Engineer: This site on large ribosomal subunit protein bL17 from Chloroflexus aurantiacus mixes oily side chains with charged ones across helices, strands and a loop. A nanobody has to accommodate both kinds.

The target is: MRHRHAGKLLGRSYEHRKALYRNLMIALIEHKKIKTTLAKARAVQPEVEALISIAREDTPHARRMALSKLASKEAMRKLFTFAPTTYGGRNGGYTRITKLGPRRGDGAEMALIELI

The starting nanobody is: QVQLQESGGGLVQAGGSLRLSCTTSGFTSLIDAISWFRQAPGEEREFVGAISVGNGKTDYADSVKGRFTISRDNAKNTFYLQMNSLKTEDTAVYYCAAVLVYKTNVEEDFDYWGQGTQVTVSS

Predicted starting complex, target first:
């Protein structure tokens, strides 16, 4: 009986997924648009939107919160070079997902996710 | 940052079998899928098959379906192309290619390519 598989195995898989989505957020902040699978784009989109909402005002508290989510000082600093000025007057709508169709090979549905 | 090296090519008689390997190194945790391609002299690269790293789903070109199988050894970061019932038409240089979980150059299909390994099928 593997009752702990829900906690321990999911915890390791959860930590790997957290690192994946953190890396996707960092890449999106650095490059403003990235190509990935539709599933990954949809999964990361709400986290990026929340992060940008935090960064609409450049305060020490907002920087600490963004750093906690990104675990990268460089990505956090990059975010604050544009987010307050670009998004300070907006509530939501910071990203766009465009479907690109299935990739050759495994047929995964691809998408472009971009900061708008 | 990611390196791919094919191996296992050689000369084989028609009807025979051969297993190719694609060994990955570097930032391999970022690999999302591995695809196999082949190129005969004077022809364009042709898709052979692919495997998704996350869920293990495979897909194959119609010309090899049922004869070729892609698999993975997670412990060794190696992907395999098992080729059975080989035909002279399968003679080509075989390449593995990788896509990363994301890419910033949205115009390219694949991020990294191996150097290729020759497969020659004699009648």

Analyst: Every structure and binding verdict here comes from computation, not experiment. Numbering runs sequentially along each chain rather than by an antibody scheme. Each mutant is compared with the template, the best design so far.

Engineer: The binder's D32, in CDR1, forms salt bridges with target K40 and R103, while Y102, in CDR3, rests on target L24 and A27. What does D32N/Y102E do?

Analyst: Computed binding goes down, and no reliable pose emerges. Removing a paired charge and placing a carboxylate by a hydrophobic patch could both hurt, but their effects cannot be separated.

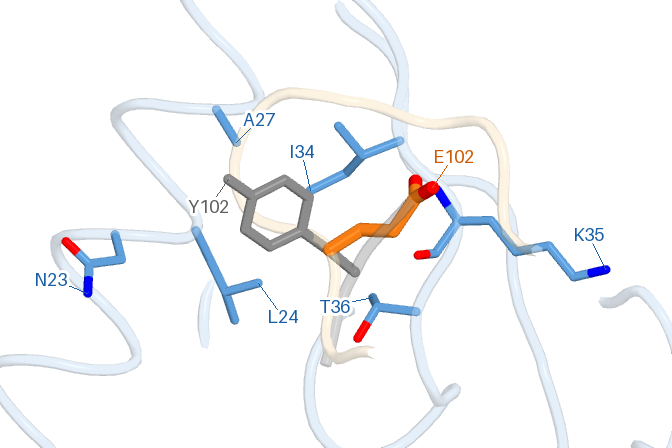
Y102E overlaid on the template's pose near target L24 and A27, with the old side chain gray, the new one orange and target residues blue. Here and below, any dashes link polar atoms that lie close in one sampled model; the text goes by what most predictions agree on, which may be fewer bonds.

Engineer: What about Y102L alone, against the same L24 and A27?

Analyst: It is a poorer predicted binder, with no dependable placement. Leucine is hydrophobic, so that property alone seems insufficient for this helical patch.

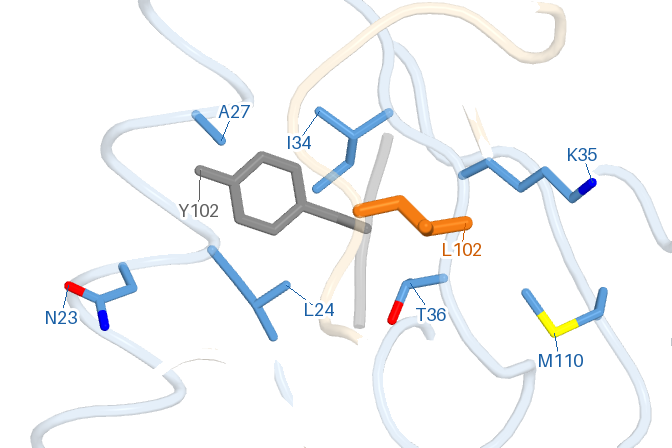
Y102L with target N23, L24, A27 and I34.

Engineer: And Y102W, which offers that patch a different aromatic ring?

Analyst: Computed binding falls, and the pose is too uncertain to read contacts from. The larger indole may not fit where tyrosine does.

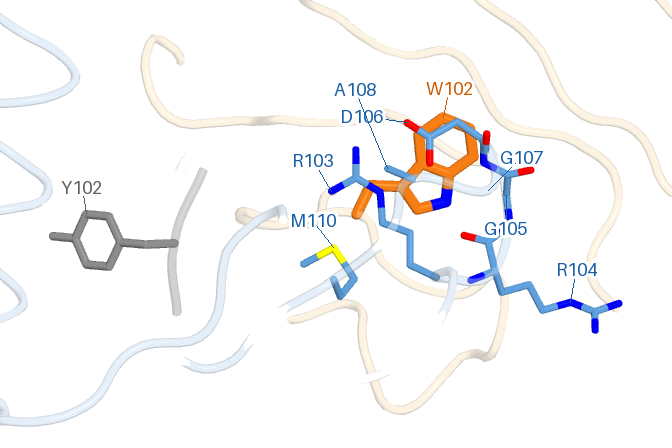
Y102W overlaid on the template's pose, with target R103 through A108 drawn.

Engineer: V101 in CDR3 touches target L20 and K40, and its backbone hydrogen-bonds to T36. How does V101P fare?

Analyst: It makes a poorer predicted binder, without a convincing pose. Proline lacks an amide hydrogen and restricts the backbone, which could disturb the pairing with T36.

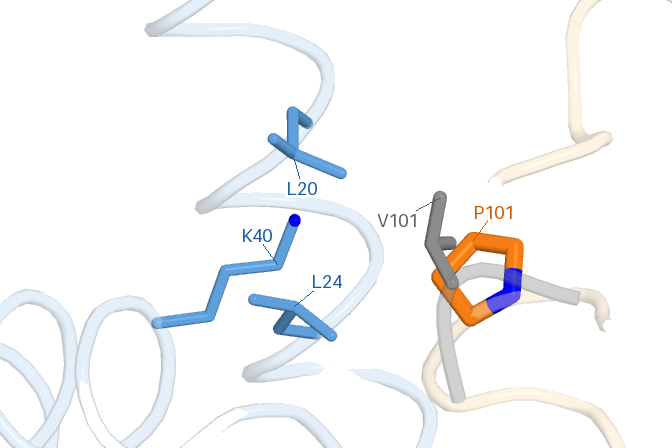
V101P overlaid on the template's pose beside target L20, L24 and K40.

Engineer: D32Q/Y102W alters the partner of target K40 and R103 along with the ring on L24 and A27. What happens?

Analyst: Computed binding drops, and the placement is unresolved. Tryptophan is already unfavorable alone, so the cost of neutralizing D32 remains unknown.

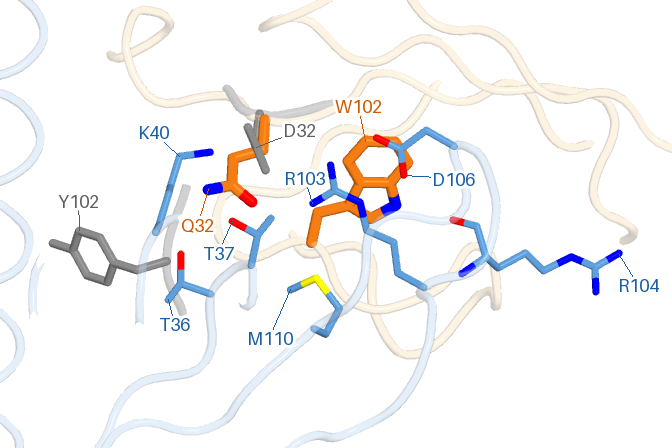
D32Q/Y102W overlaid on the template's pose, with target T36, K40 and R103.

Engineer: V101L/Y102A enlarges the residue on target L20 and K40 and shrinks the one on L24 and A27. The result?

Analyst: A poorer predicted binder, with no trustworthy pose. A bigger neighbor probably cannot replace the surface that the ring covers.

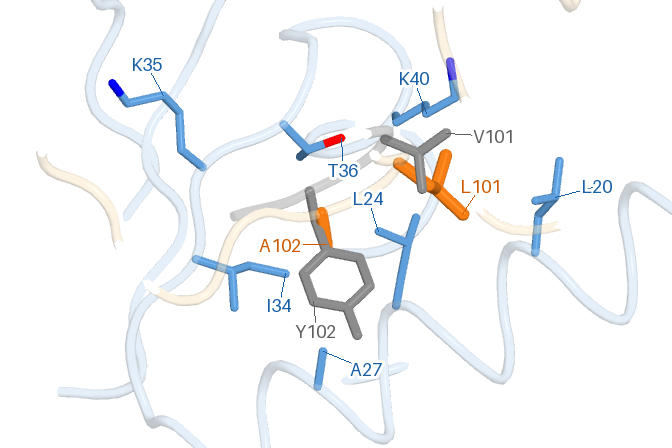
V101L/Y102A with target L20, L24, A27 and K40.

Engineer: D59 in CDR2 lies against G105 in the target's loop. What does D59L give?

Analyst: Computed binding goes down, and no clear arrangement emerges. With target R103 and R104 nearby, an acid may suit this spot better than leucine. The starting design is still the template.

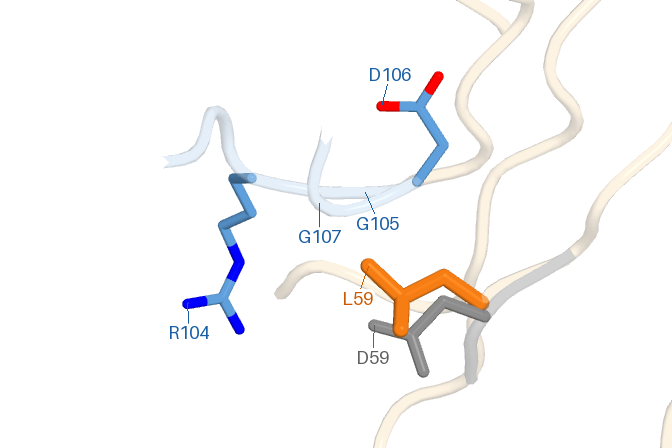
D59L overlaid on the template's pose by target R104, G105 and D106.

Engineer: The binder's K103, in CDR3, pairs backbone to backbone with target K35 and leans on it, bringing like charges close. What about K103S?

Analyst: It is a far better predicted binder and becomes the template. Serine keeps the backbone bond and the packing, and binder E108 gains a backbone hydrogen bond to K35. The likely reason is that repulsion disappears while the pairing with the target's strand survives.

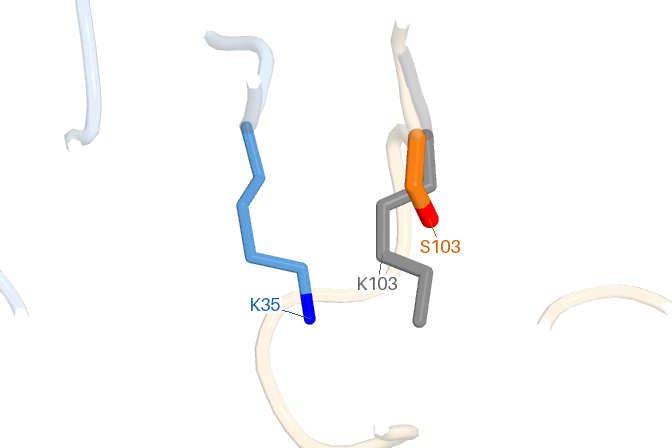
K103S beside target K35.

Engineer: In this template, A33 in CDR1 only grazes target R103, and S52 in CDR2 only grazes D106. What does A33L/S52G do?

Analyst: Computed binding goes up sharply, and both changes carry forward. L33 lies against target R103, G105 and D106, while G52 stays marginal. Binder D59 gains a salt bridge to R104 and binder V106 reaches I34, though D32 loses its bridge to K40. Leucine plausibly fills space along the loop, but glycine may contribute too.

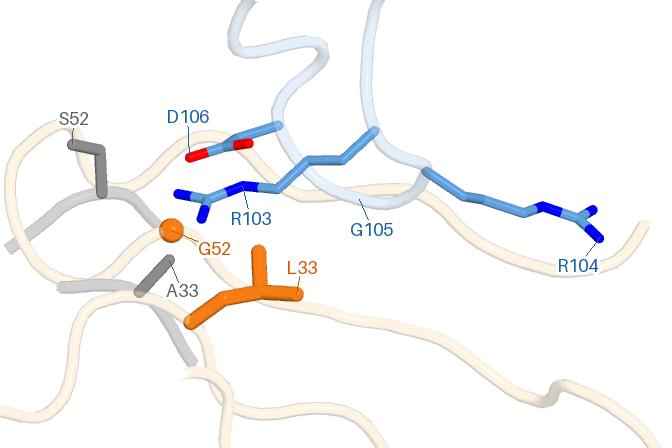
A33L/S52G with target R103, R104, G105 and D106.

Engineer: With L33 on that loop and Y102 now on target N23, L24 and A27, how does L33I/Y102W compare?

Analyst: It is a much poorer predicted binder. I33 misses G105, and W102 leaves N23 while adding target H31 and I34. Binder N105 gains a backbone bond to K35, but V106 loses target K33 and I34. The indole may displace V106, although isoleucine's branching could share the blame.

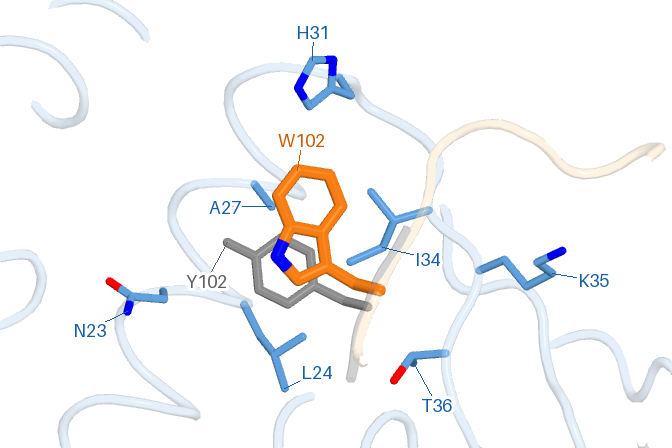
Y102W among target L24, A27, H31 and I34.

Engineer: The binder's own I34, in CDR1, has no lasting target contact, while V106 in CDR3 sits on target K33, I34 and L112. What of I34M/V106T?

Analyst: Computed binding is about level, so the template stays. Threonine keeps those contacts, probably because it shares valine's shape. The bridge from D59 to target R104 disappears without an evident net cost.

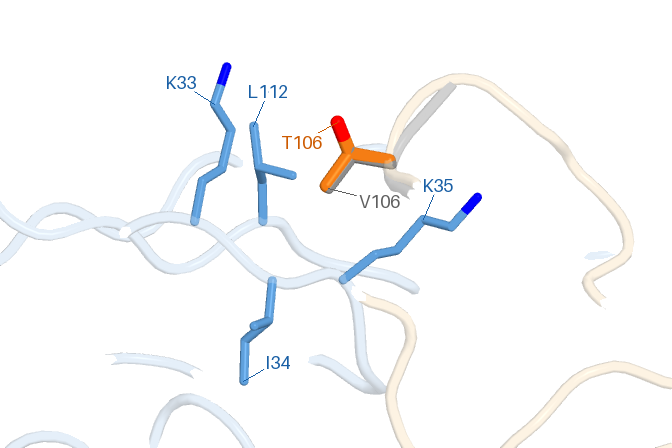
V106T with target K33, I34, K35 and L112.

Engineer: V99 in CDR3 hardly reaches target R103. What happens with V99E?

Analyst: Computed binding goes down. Yet E99 forms a salt bridge with R103, and binder K57 gains a hydrogen bond to the backbone of target D106. The contacts do not explain the loss; stripping water from the carboxylate may cost more than the bridge returns.

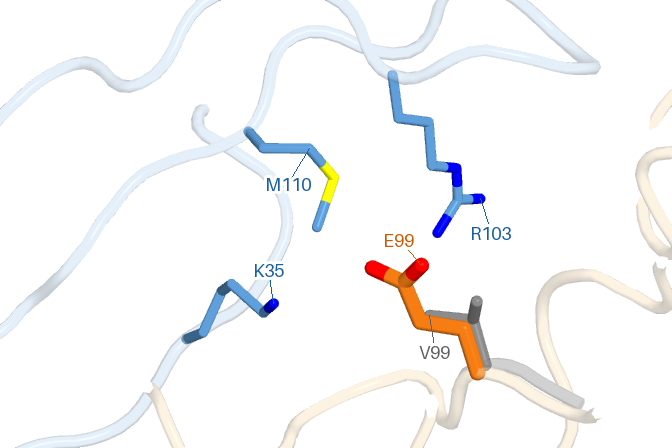
V99E near target K35, R103 and M110.

Engineer: N55 in CDR2 brushes target D106, and V106 covers K33, I34 and L112. And N55R/V106F?

Analyst: Predicted binding is essentially unchanged, and neither change is kept. R55 finds no steady partner, while F106 adds target K35 to valine's contacts. D32 regains K40 and Y102 reaches target I34, but D59 loses its bridge to R104. There seems to be room for a ring at 106, without clear benefit.

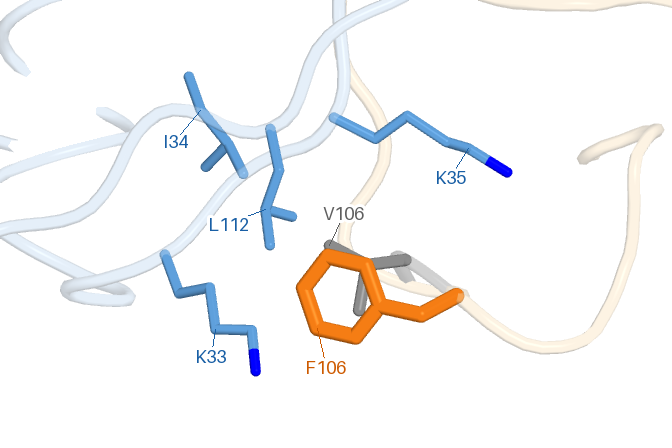
V106F with target K33, I34, K35 and L112.

Engineer: Y102F/S103N changes the ring on target N23, L24 and A27 and the serine paired with K35. Which way does it go?

Analyst: This mutant is a poorer predicted binder. F102 keeps those contacts and adds L20, while N103 holds the backbone bond but no longer packs against K35. Either that lost packing or the missing tyrosine hydroxyl could be responsible.

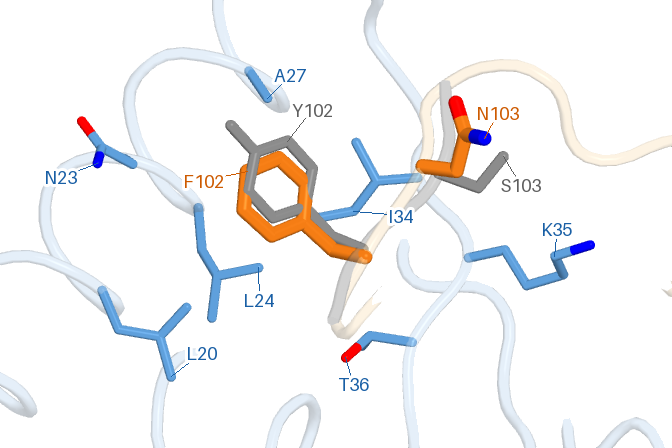
Y102F/S103N with target L20, N23, L24, A27 and K35.

Engineer: D59 bridges to target R104 and touches G105, and V106 still meets K33, I34 and L112. What does D59K/V106I do?

Analyst: Computed binding declines, and the pose shifts. K59 turns to target D106, hydrogen-bonding to its backbone, and framework F47 moves from R104 to G105. I106 loses target I34 but gains a backbone bond to K35. Repulsion between lysine and R104 is a plausible cause, though neither change is isolated.

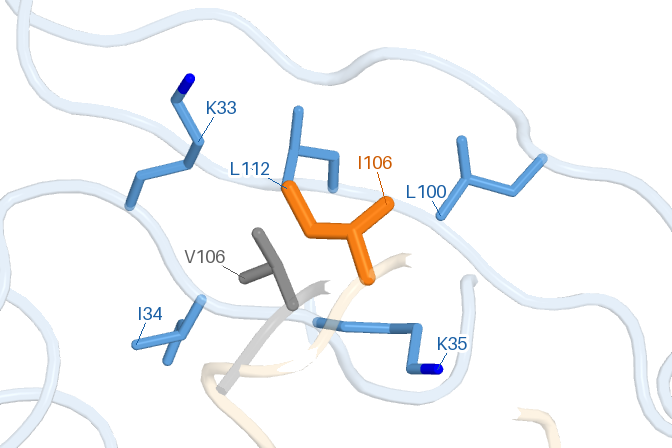
V106I with target K33, I34, K35 and L112.

Engineer: And V106S alone, on that same K33, I34 and L112 patch?

Analyst: The result is a poorer predicted binder. Serine only skims target K35 and L112. Among other shifts, L33 loses G105 and D59 its bridge to R104, while D32 regains K40. Since threonine appears tolerated, insufficient bulk is a likelier problem than the hydroxyl.

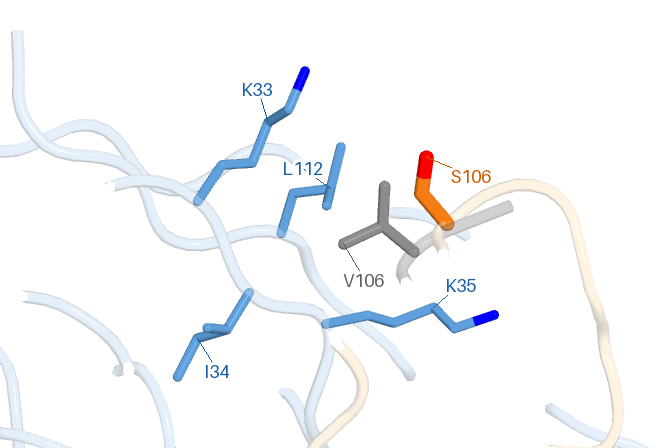
V106S with target K33, I34, K35 and L112.

Engineer: N55 is at the edge of target D106, and V101 now touches L20 and keeps its backbone bond to T36. What about N55S/V101K?

Analyst: Computed binding goes up, making this the template. S55 stays peripheral, and K101 keeps valine's contacts while also lying against target K40. Lysine's long hydrocarbon stem may supply packing while its charge points toward water, but serine's share is unknown.

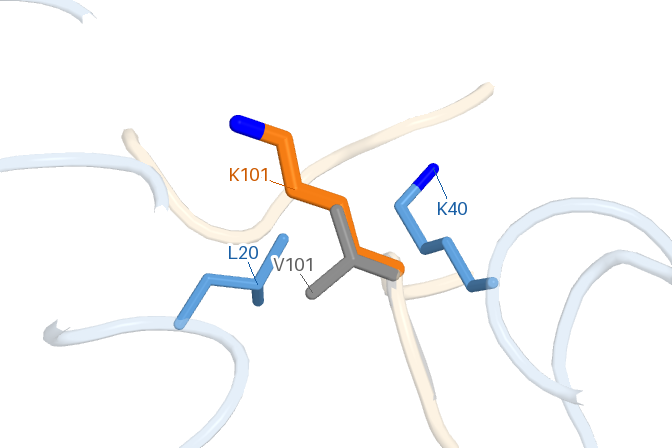
V101K with target L20 and K40.

Engineer: G52 scarcely meets target D106, and K101 engages L20, K40 and T36. What if G52S/K101V restores both starting residues?

Analyst: That gives a poorer predicted binder. S52 rests on D106, binder K57 bonds to that residue's backbone, and V101 has the same partners as lysine, but Y102 loses L20. The contacts explain little here. The result favors G52 and K101 together without separating them.

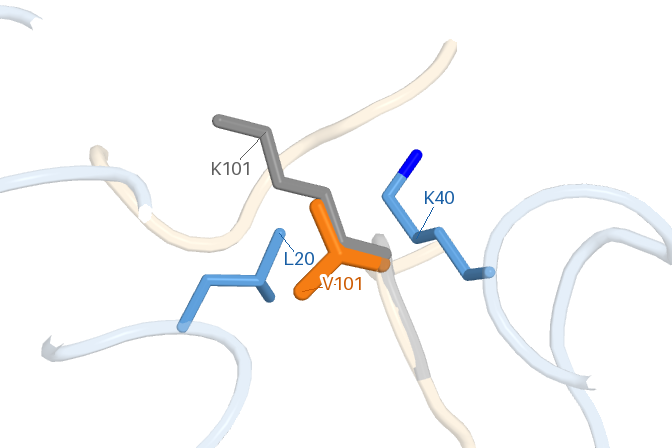
K101V with target L20 and K40.

Engineer: K57 in CDR2 rests against target D106, and D109 in CDR3 lightly touches K35. How does K57Q/D109Q fare?

Analyst: Computed binding holds about steady, and the template remains. Each glutamine keeps its predecessor's contact, suggesting that these charges matter little, unless their effects cancel.

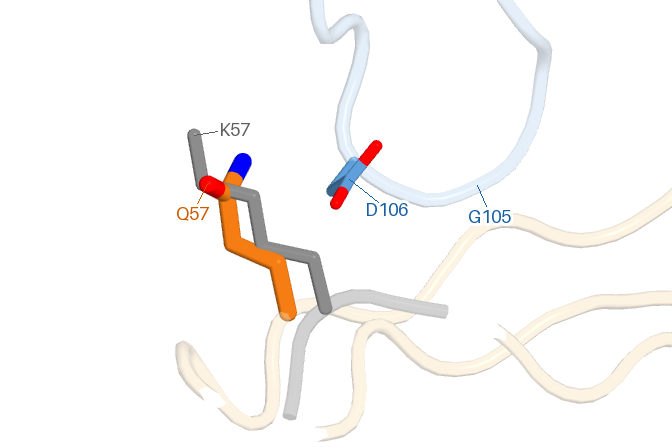
K57Q beside target G105 and D106.

Engineer: Which design comes out best overall?

Analyst: The one carrying A33L/S52G/N55S/V101K/K103S, a far better predicted binder than the start, with a confidently modelled interface.

Its sequence is: QVQLQESGGGLVQAGGSLRLSCTTSGFTSLIDLISWFRQAPGEEREFVGAIGVGSGKTDYADSVKGRFTISRDNAKNTFYLQMNSLKTEDTAVYYCAAVLKYSTNVEEDFDYWGQGTQVTVSS

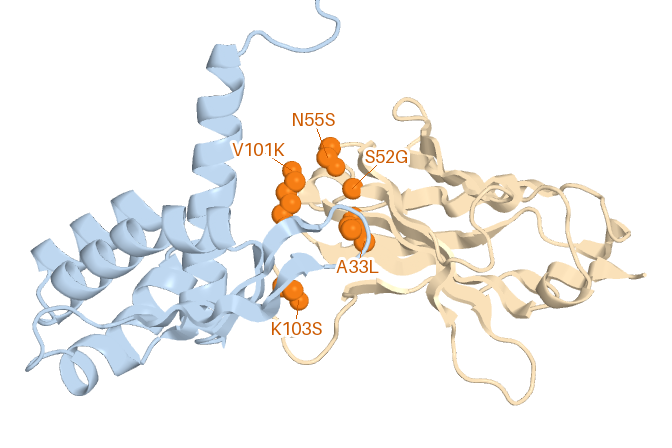
The whole final complex, with the target pale blue, the binder pale orange and side chains that differ from the start as orange spheres.

Engineer: So what does this target want from a binder?

Analyst: The predictions favor a CDR3 that makes backbone hydrogen bonds with target K35 and T36. Binder position 103 does best with small, neutral serine, the clearest gain from a single change. Tyrosine at 102 covers the helical patch of L20, N23, L24 and A27, and every mutant replacing it loses ground. Position 101 accepts a long lysine against L20 and K40, and 106 needs about valine's bulk or more over target K33, I34 and L112.

At the target's loop, the predictions favor leucine at binder position 33 together with glycine at 52, and aspartates at 32 and 59 facing R103 and R104. They disfavor lysine at 103, proline at 101, serine at 106, leucine at 59 and glutamate at 99. Charge has to be judged locally: a lysine can sit beside target K40 in the best design, while a new salt bridge to R103 can accompany poorer predicted binding.